# Substitutions in a nanobody against a PhnB-like protein

The starting design was a nanobody modelled against a PhnB-like domain-containing protein from Gammaproteobacteria. Its CDR3 lay across the target's strands, while CDR2 and part of the framework rested mainly on loops.

Target: MRIIPYLTFNGNCKQAFALYKEVLGGDLFSMSFAEAPEETGMPKDPNLIMHTCLTVGAFSLMASDCPPGQPFRKPQGVSVSLNVDSVEEAERLFNGLSAGGSVYMPLEKTFWAERFAMFEDRFGIAWMVNCEGEK

Starting nanobody: QVQLQESGGGLVQAGGSLRLSCAASGFISPTDDNGWYRQAPGKEREFVAWILVGGWEFYADSVKGRFTISRDNAKNTVYLQMNSLKPEDTAVYYCARLDFTDTRPFEYWGQGTQVTVSS

This is the structural model for those sequences.
């Protein structure tokens, strides 16, 4: 059994996952609606993502774009948590993902973690970075 | 492997209704897009309707307002409600499923079900 976050974007999925690969590393697969194996009634736009998956070790993020002209429902009440072992990695992840977004809790020490942050990136995805410290 | 089985086809008079079902069995990915296609004798297979993982629905112009795609994730079943049927809707109807994976999605097709609309 695998639990995989499936994210939805409003036309900027390609740019978001390019950033996520740059910051998180891993292997990126993407398929646009122009590459769909059969007609789907959608415009064949190479910039609209029908499916993408970023795999980092044993974990994956998947996503697609909301088609233009369709209602987009921004994800709410959900965050992707990045649990890391070092402050240096926590700082790199926070700085890489939070740029251009909204920071709700800056990356600082808390009573449960050596560093913790909560923020929304510039593509509308909510993140947490949690570093309990090196063991 | 996923297996798709259509049902609900048959003979119906013009103006009538049918509901097609497409039941998926085997290993089921929770992240998938589903659609219906049809092929009339002597014609190329054509798009009918598509439903994305996010719930967005798309229809060919020839069926808009008459056909509705839907799905029941608890039953792993996709439906095509066909109303106000016309003789030109006569075709073999195929369901299709695109399962998203870590890499290239897997594409599955049903065997088809005949819909015949008489005058």
């Amino acid at each position: 059994m695998r639990i995989i976050p499936y994210l939805t974007f409003n036309g900027n999925c390609k740019q978001a996952f390019a950033l996520y690969k740059e910051v998180l590393g891993g292997d990126l697969f993407s398929m646009s609606f122009a590459e769909a194996p059969e007609e789907t009634g959608m415009p064949k736009d190479p910039n609209l993502i029908m499916h993408t998956c970023l795999t980092v070790g044993a974990f994956s993020l998947m996503a697609s774009d909301c088609p233009p002209g369709q209602p987009f429902r921004k994800p709410q009440g959900v965050s992707v948590s990045l649990n890391v072992d070092s402050v240096e990695e926590a700082e790199r992840l926070f700085n890489g993902l939070s740029a251009g977004g909204s920071v709700y809790m800056p990356l600082e020490k808390t009573f449960w973690a050596e560093r913790f942050a909560m923020f929304e990136d510039r593509f509308g995805i909510a993140w947490m970075v949690n570093c309990e410290g090196e063991k | 492997q996923v297996q798709l089985q259509e049902s609900g086809g048959g003979l119906v008079q013009a103006g009538g209704s049918l509901r097609l079902s497409c039941a998926a069995s085997g290993f089921i990915s929770p992240t998938d897009d589903n659609g219906w296609y049809r092929q009339a004798p002597g014609k190329e297979r054509e798009f009918v309707a598509w439903i994305l993982v996010g719930g967005w629905e798309f229809y060919a112009d020839s069926v808009k307002g008459r056909f509705t795609i839907s799905r029941d994730n608890a039953k792993n079943t996709v439906y095509l409600q066909m109303n106000s049927l016309k003789p030109e809707d006569t075709a073999v109807y195929y369901c299709a499923r695109l399962d998203f994976t870590d890499t290239r999605p897997f594409e599955y097709w049903g065997q088809g079900t005949q819909v015949t609309v008489s005058s």

Numbering runs sequentially along each chain, without an antibody scheme. The binder's Asp102 and Arg45 formed salt bridges with target Arg2 and Glu38, respectively, and its Trp56 and Phe58 met the loop around target Pro67. Every structure here was computed, and every binding outcome was a prediction from a modelled interface, never a measurement.

1. For leucine 98 to isoleucine with arginine 104 to asparagine, predicted binding was far weaker than the start's. In CDR3, Leu98 had rested against target Pro37 and Met50, and Arg104 against target Phe29. The variant could not be placed reliably, leaving the cause unclear.

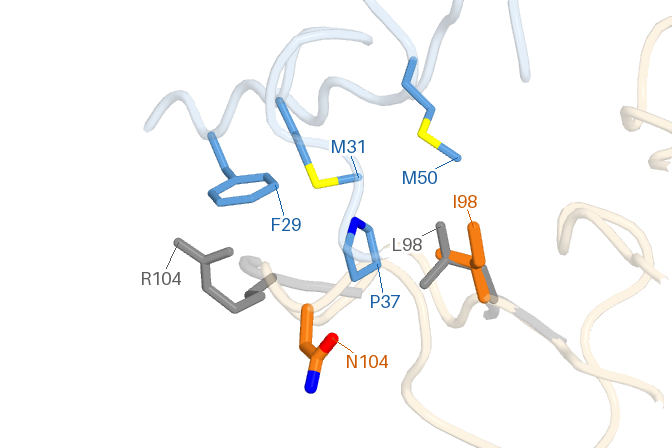
Leucine 98 to isoleucine and arginine 104 to asparagine, overlaid on the earlier pose, with old side chains gray, new ones orange, and target Phe29, Pro37 and Met50 blue. The close-ups each come from a single predicted structure, whose polar contacts are dashed; the text goes by what most predictions agree on, which may be fewer bonds.

2. Engineered into the running best, tryptophan 56 to tyrosine with leucine 98 to isoleucine loosened predicted binding. Trp56 had touched target Thr8, Cys66, Pro67 and Gln70 and hydrogen-bonded to the target's Pro71 backbone. No trustworthy pose emerged. Isoleucine's branching near the backbone may have hurt both variants, but it was never tested alone.

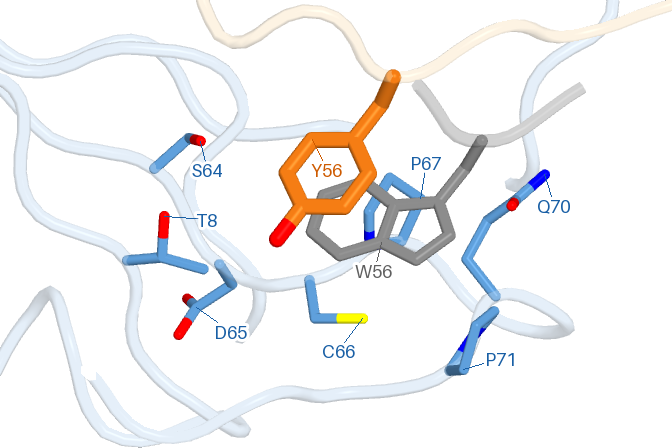
Tryptophan 56 to tyrosine, beside target Thr8, Pro67 and Pro71.

3. The bottom line on glycine 54 to leucine with aspartate 102 to glutamate was essentially unaffected predicted binding. Leu54 gave CDR2 a new contact with target Tyr6. Glu102 kept the salt bridge to target Arg2 but lost the hydrogen bond to target Ser60. Gains and losses may have cancelled, and neither substitution was kept.

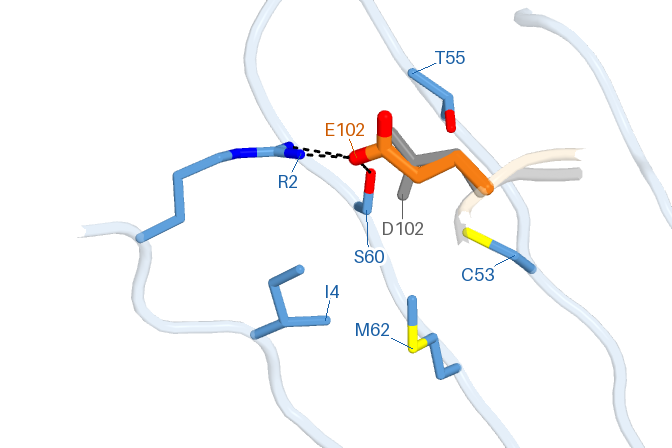
Aspartate 102 to glutamate, near target Arg2, Cys53 and Ser60.

4. With tryptophan 50 to glutamine and phenylalanine 58 to tyrosine, modelled binding weakened sharply relative to the running best. In CDR2, Trp50 had only grazed target Thr40 and Met50, while Phe58 lay against target Met42, Pro67 and Gln70. Both substitutions added polarity, but without a dependable pose neither could be blamed.

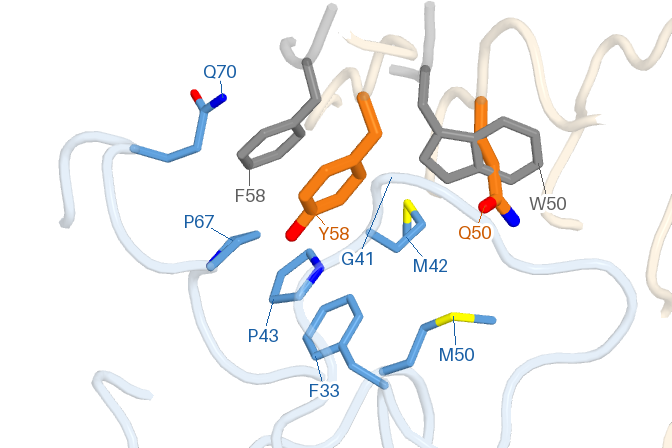
Tryptophan 50 to glutamine and phenylalanine 58 to tyrosine, with target Met42, Met50 and Pro67.

5. Introduced together, leucine 52 to tryptophan and phenylalanine 58 to threonine greatly tightened predicted binding, giving a new running best. Leu52 had touched only target Pro67, whereas Trp52 also reached target Phe33, Thr40, Met42 and Met50. Thr58 stayed against target Met42 and hydrogen-bonded to the target's Thr40 backbone, as a phenylalanine ring cannot. Wider hydrophobic contact, the new bond or both could have helped.

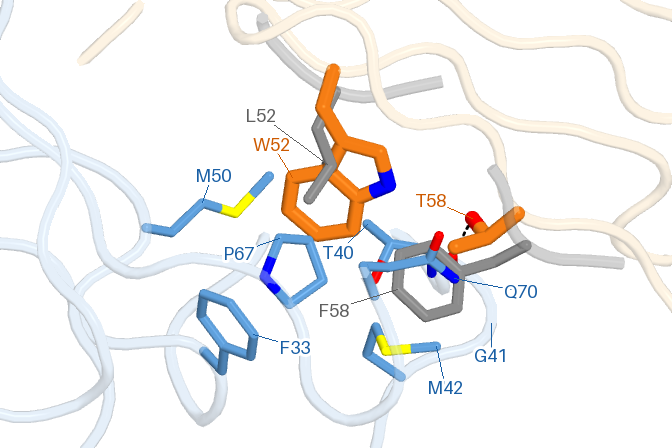
Leucine 52 to tryptophan and phenylalanine 58 to threonine, among target Phe33, Thr40, Met42 and Pro67.

6. The verdict on tryptophan 56 to glutamate with threonine 58 to phenylalanine was much poorer predicted binding. The pose was uncertain, but the pair replaced the ring beside target Cys66 and Pro67 with a charge and removed the hydroxyl facing target Thr40. Either was plausibly costly.

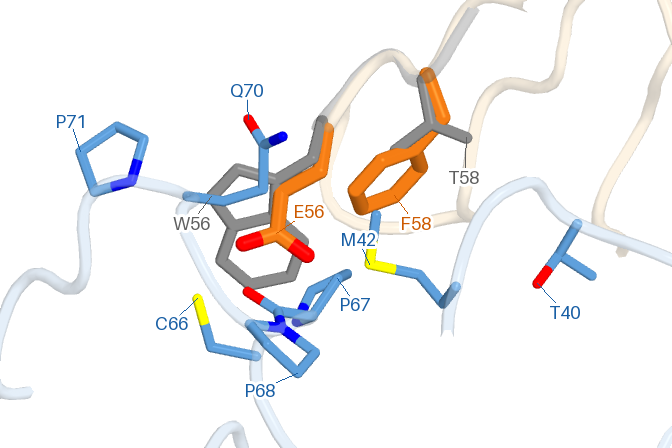
Tryptophan 56 to glutamate and threonine 58 to phenylalanine, overlaid on the earlier pose near target Thr40 and Pro67.

7. For proline 105 to alanine, computed binding improved, and this variant became the running best. Pro105 had contacted target Phe29, Met31 and His51. Ala105 retained only Met31, and the binder's Arg104 eased off target Phe29. Lost contacts did not explain the gain, though removing proline's backbone constraint may have let CDR3 settle better.

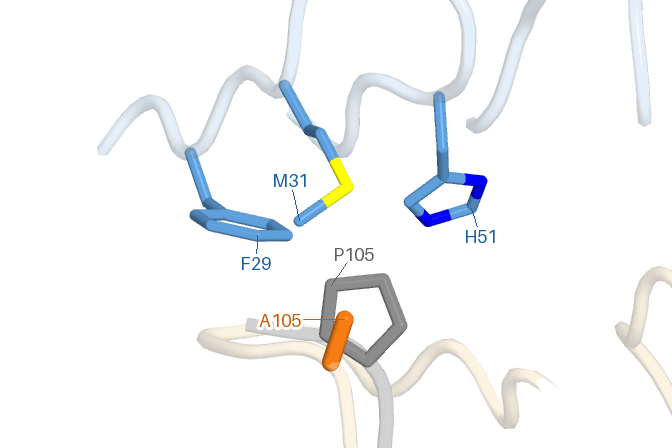
Proline 105 to alanine, beside target Phe29, Met31 and His51.

8. Built into the running best, tryptophan 52 to isoleucine with threonine 103 to valine loosened modelled binding. Ile52 held target Pro67 but lost Phe33 and the rest of that target patch. Binder position 103 merely brushed target Phe29 either way, making position 52 the likelier cause.

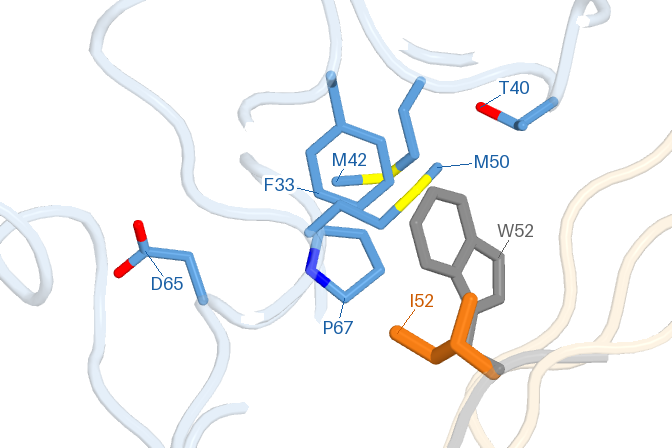
Tryptophan 52 to isoleucine, with target Phe33, Met50 and Pro67.

9. The bottom line on aspartate 32 to tyrosine with tryptophan 52 to leucine was improved predicted binding, and both were carried forward. Leu52 reached target Phe33 as well as Pro67, unlike isoleucine, suggesting that shape mattered more than bulk. Position 32, in CDR1, had no stable target contact before or after, so the contacts left the gain unexplained.

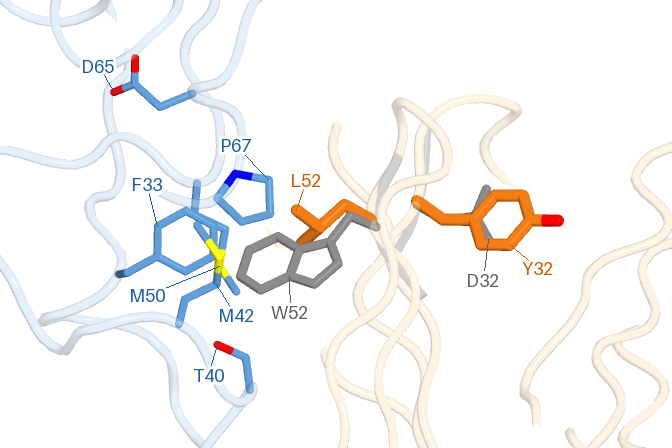
Aspartate 32 to tyrosine and tryptophan 52 to leucine, with target Phe33 and Pro67.

10. With threonine 103 to tryptophan, predicted binding was about unchanged, and the running best stood. Both side chains only skimmed target Phe29, so the large ring apparently found nothing to fill.

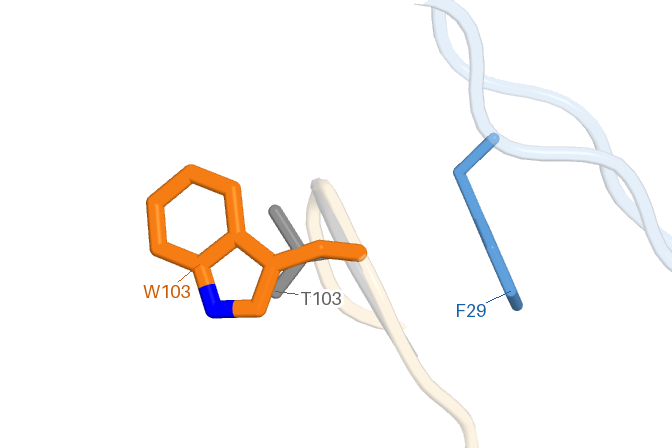
Threonine 103 to tryptophan, near target Phe29.

11. Placed in the running best, phenylalanine 100 to histidine weakened computed binding. Both rings lay against target Met50 and His51. Since the partners were the same, the smaller, more polar histidine probably suited this patch less well.

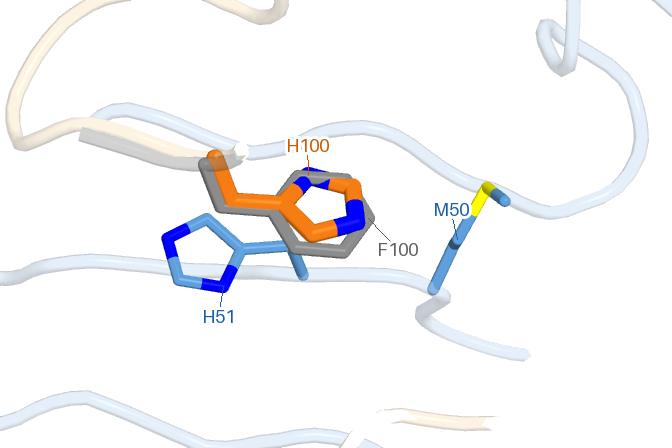
Phenylalanine 100 to histidine, beside target Met50 and His51.

12. The result for tryptophan 56 to phenylalanine with glutamate 57 to threonine was similar predicted binding, and neither was retained. Phe56 kept target Thr8, Cys66 and Pro67 but lost the packing against target Gln70 and the hydrogen bond to target Pro71, which therefore seemed dispensable. Binder position 57 still bonded to target Gln70 through backbone.

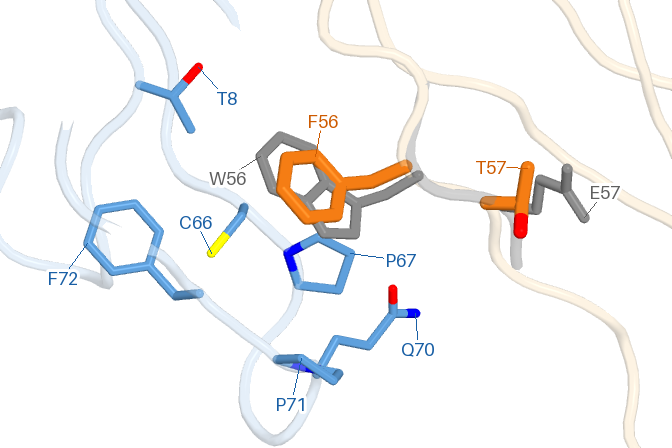
Tryptophan 56 to phenylalanine and glutamate 57 to threonine, near target Pro67, Gln70 and Pro71.

13. For aspartate 102 to glutamate with arginine 104 to glycine, modelled binding roughly matched the running best, which stayed in place. Glu102 preserved the links to target Arg2, Cys53 and Ser60, suggesting that either acid could serve. Arg104 had hardly touched target Phe29, so it probably had little to lose.

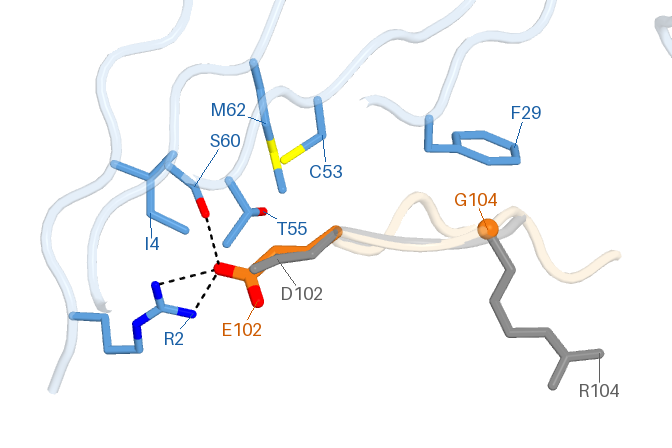
Aspartate 102 to glutamate and arginine 104 to glycine, with target Arg2, Phe29 and Ser60.

14. Engineered into the running best, tryptophan 56 to phenylalanine with threonine 58 to phenylalanine loosened predicted binding. Phe58 touched target Met42 and Pro67 but lacked the bond to target Thr40, and the binder's Thr31, Leu52 and Phe100 also lost packing. Because Phe56 had been tolerated in variant 12, suspicion fell on position 58.

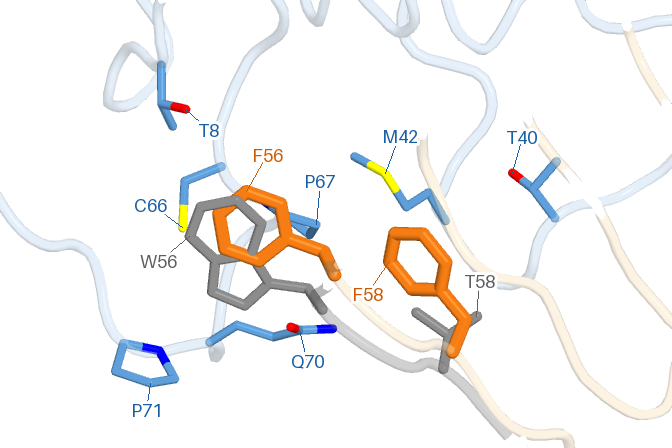
Tryptophan 56 and threonine 58 each to phenylalanine, among target Thr40, Met42 and Pro67.

15. The bottom line on tryptophan 56 to valine with aspartate 102 to tryptophan was far poorer predicted binding. The pair removed both the ring against target Pro67 and the charge paired with target Arg2. Either loss might have mattered, but no reliable placement was found.

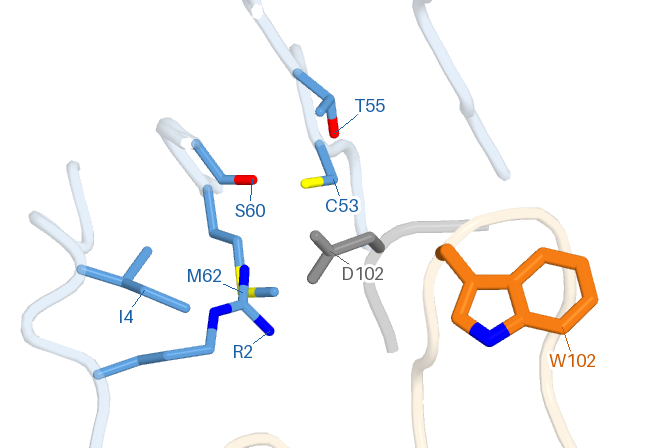
Aspartate 102 to tryptophan, overlaid on the earlier pose near target Arg2, Cys53 and Ser60.

The best design overall was variant 9, predicted to bind far better than the start. It carried aspartate 32 to tyrosine, phenylalanine 58 to threonine and proline 105 to alanine, with position 52 back at leucine.

Final nanobody: QVQLQESGGGLVQAGGSLRLSCAASGFISPTYDNGWYRQAPGKEREFVAWILVGGWETYADSVKGRFTISRDNAKNTVYLQMNSLKPEDTAVYYCARLDFTDTRAFEYWGQGTQVTVSS

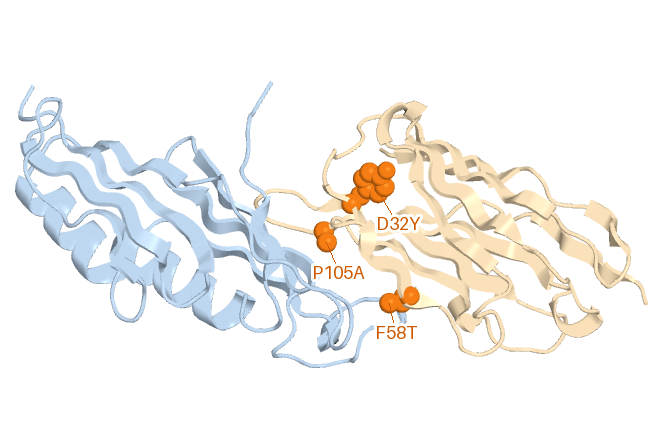
The final complex, with the target pale blue, the binder pale orange and side chains that differ from the start as orange spheres.

For this target, the predictions favored a CDR2 with tryptophan or phenylalanine at 56 against target Cys66 and Pro67, leucine or tryptophan at 52 reaching target Phe33, and threonine at 58 bonding to the target's Thr40 backbone. In CDR3 they favored Leu98 and Phe100 against target Met50, an acid at 102 facing target Arg2, and alanine over proline at 105, while 103 and 104 appeared more permissive. The framework's Tyr37, Arg45, Phe47 and Trp109 held the target loop from Glu38 to Gly41 but were never varied. The predictions disfavored histidine at binder position 100 and, on the evidence of paired substitutions only, isoleucine at 52 or 98, an aromatic ring at 58, and loss of the ring at 56 or the acid at 102.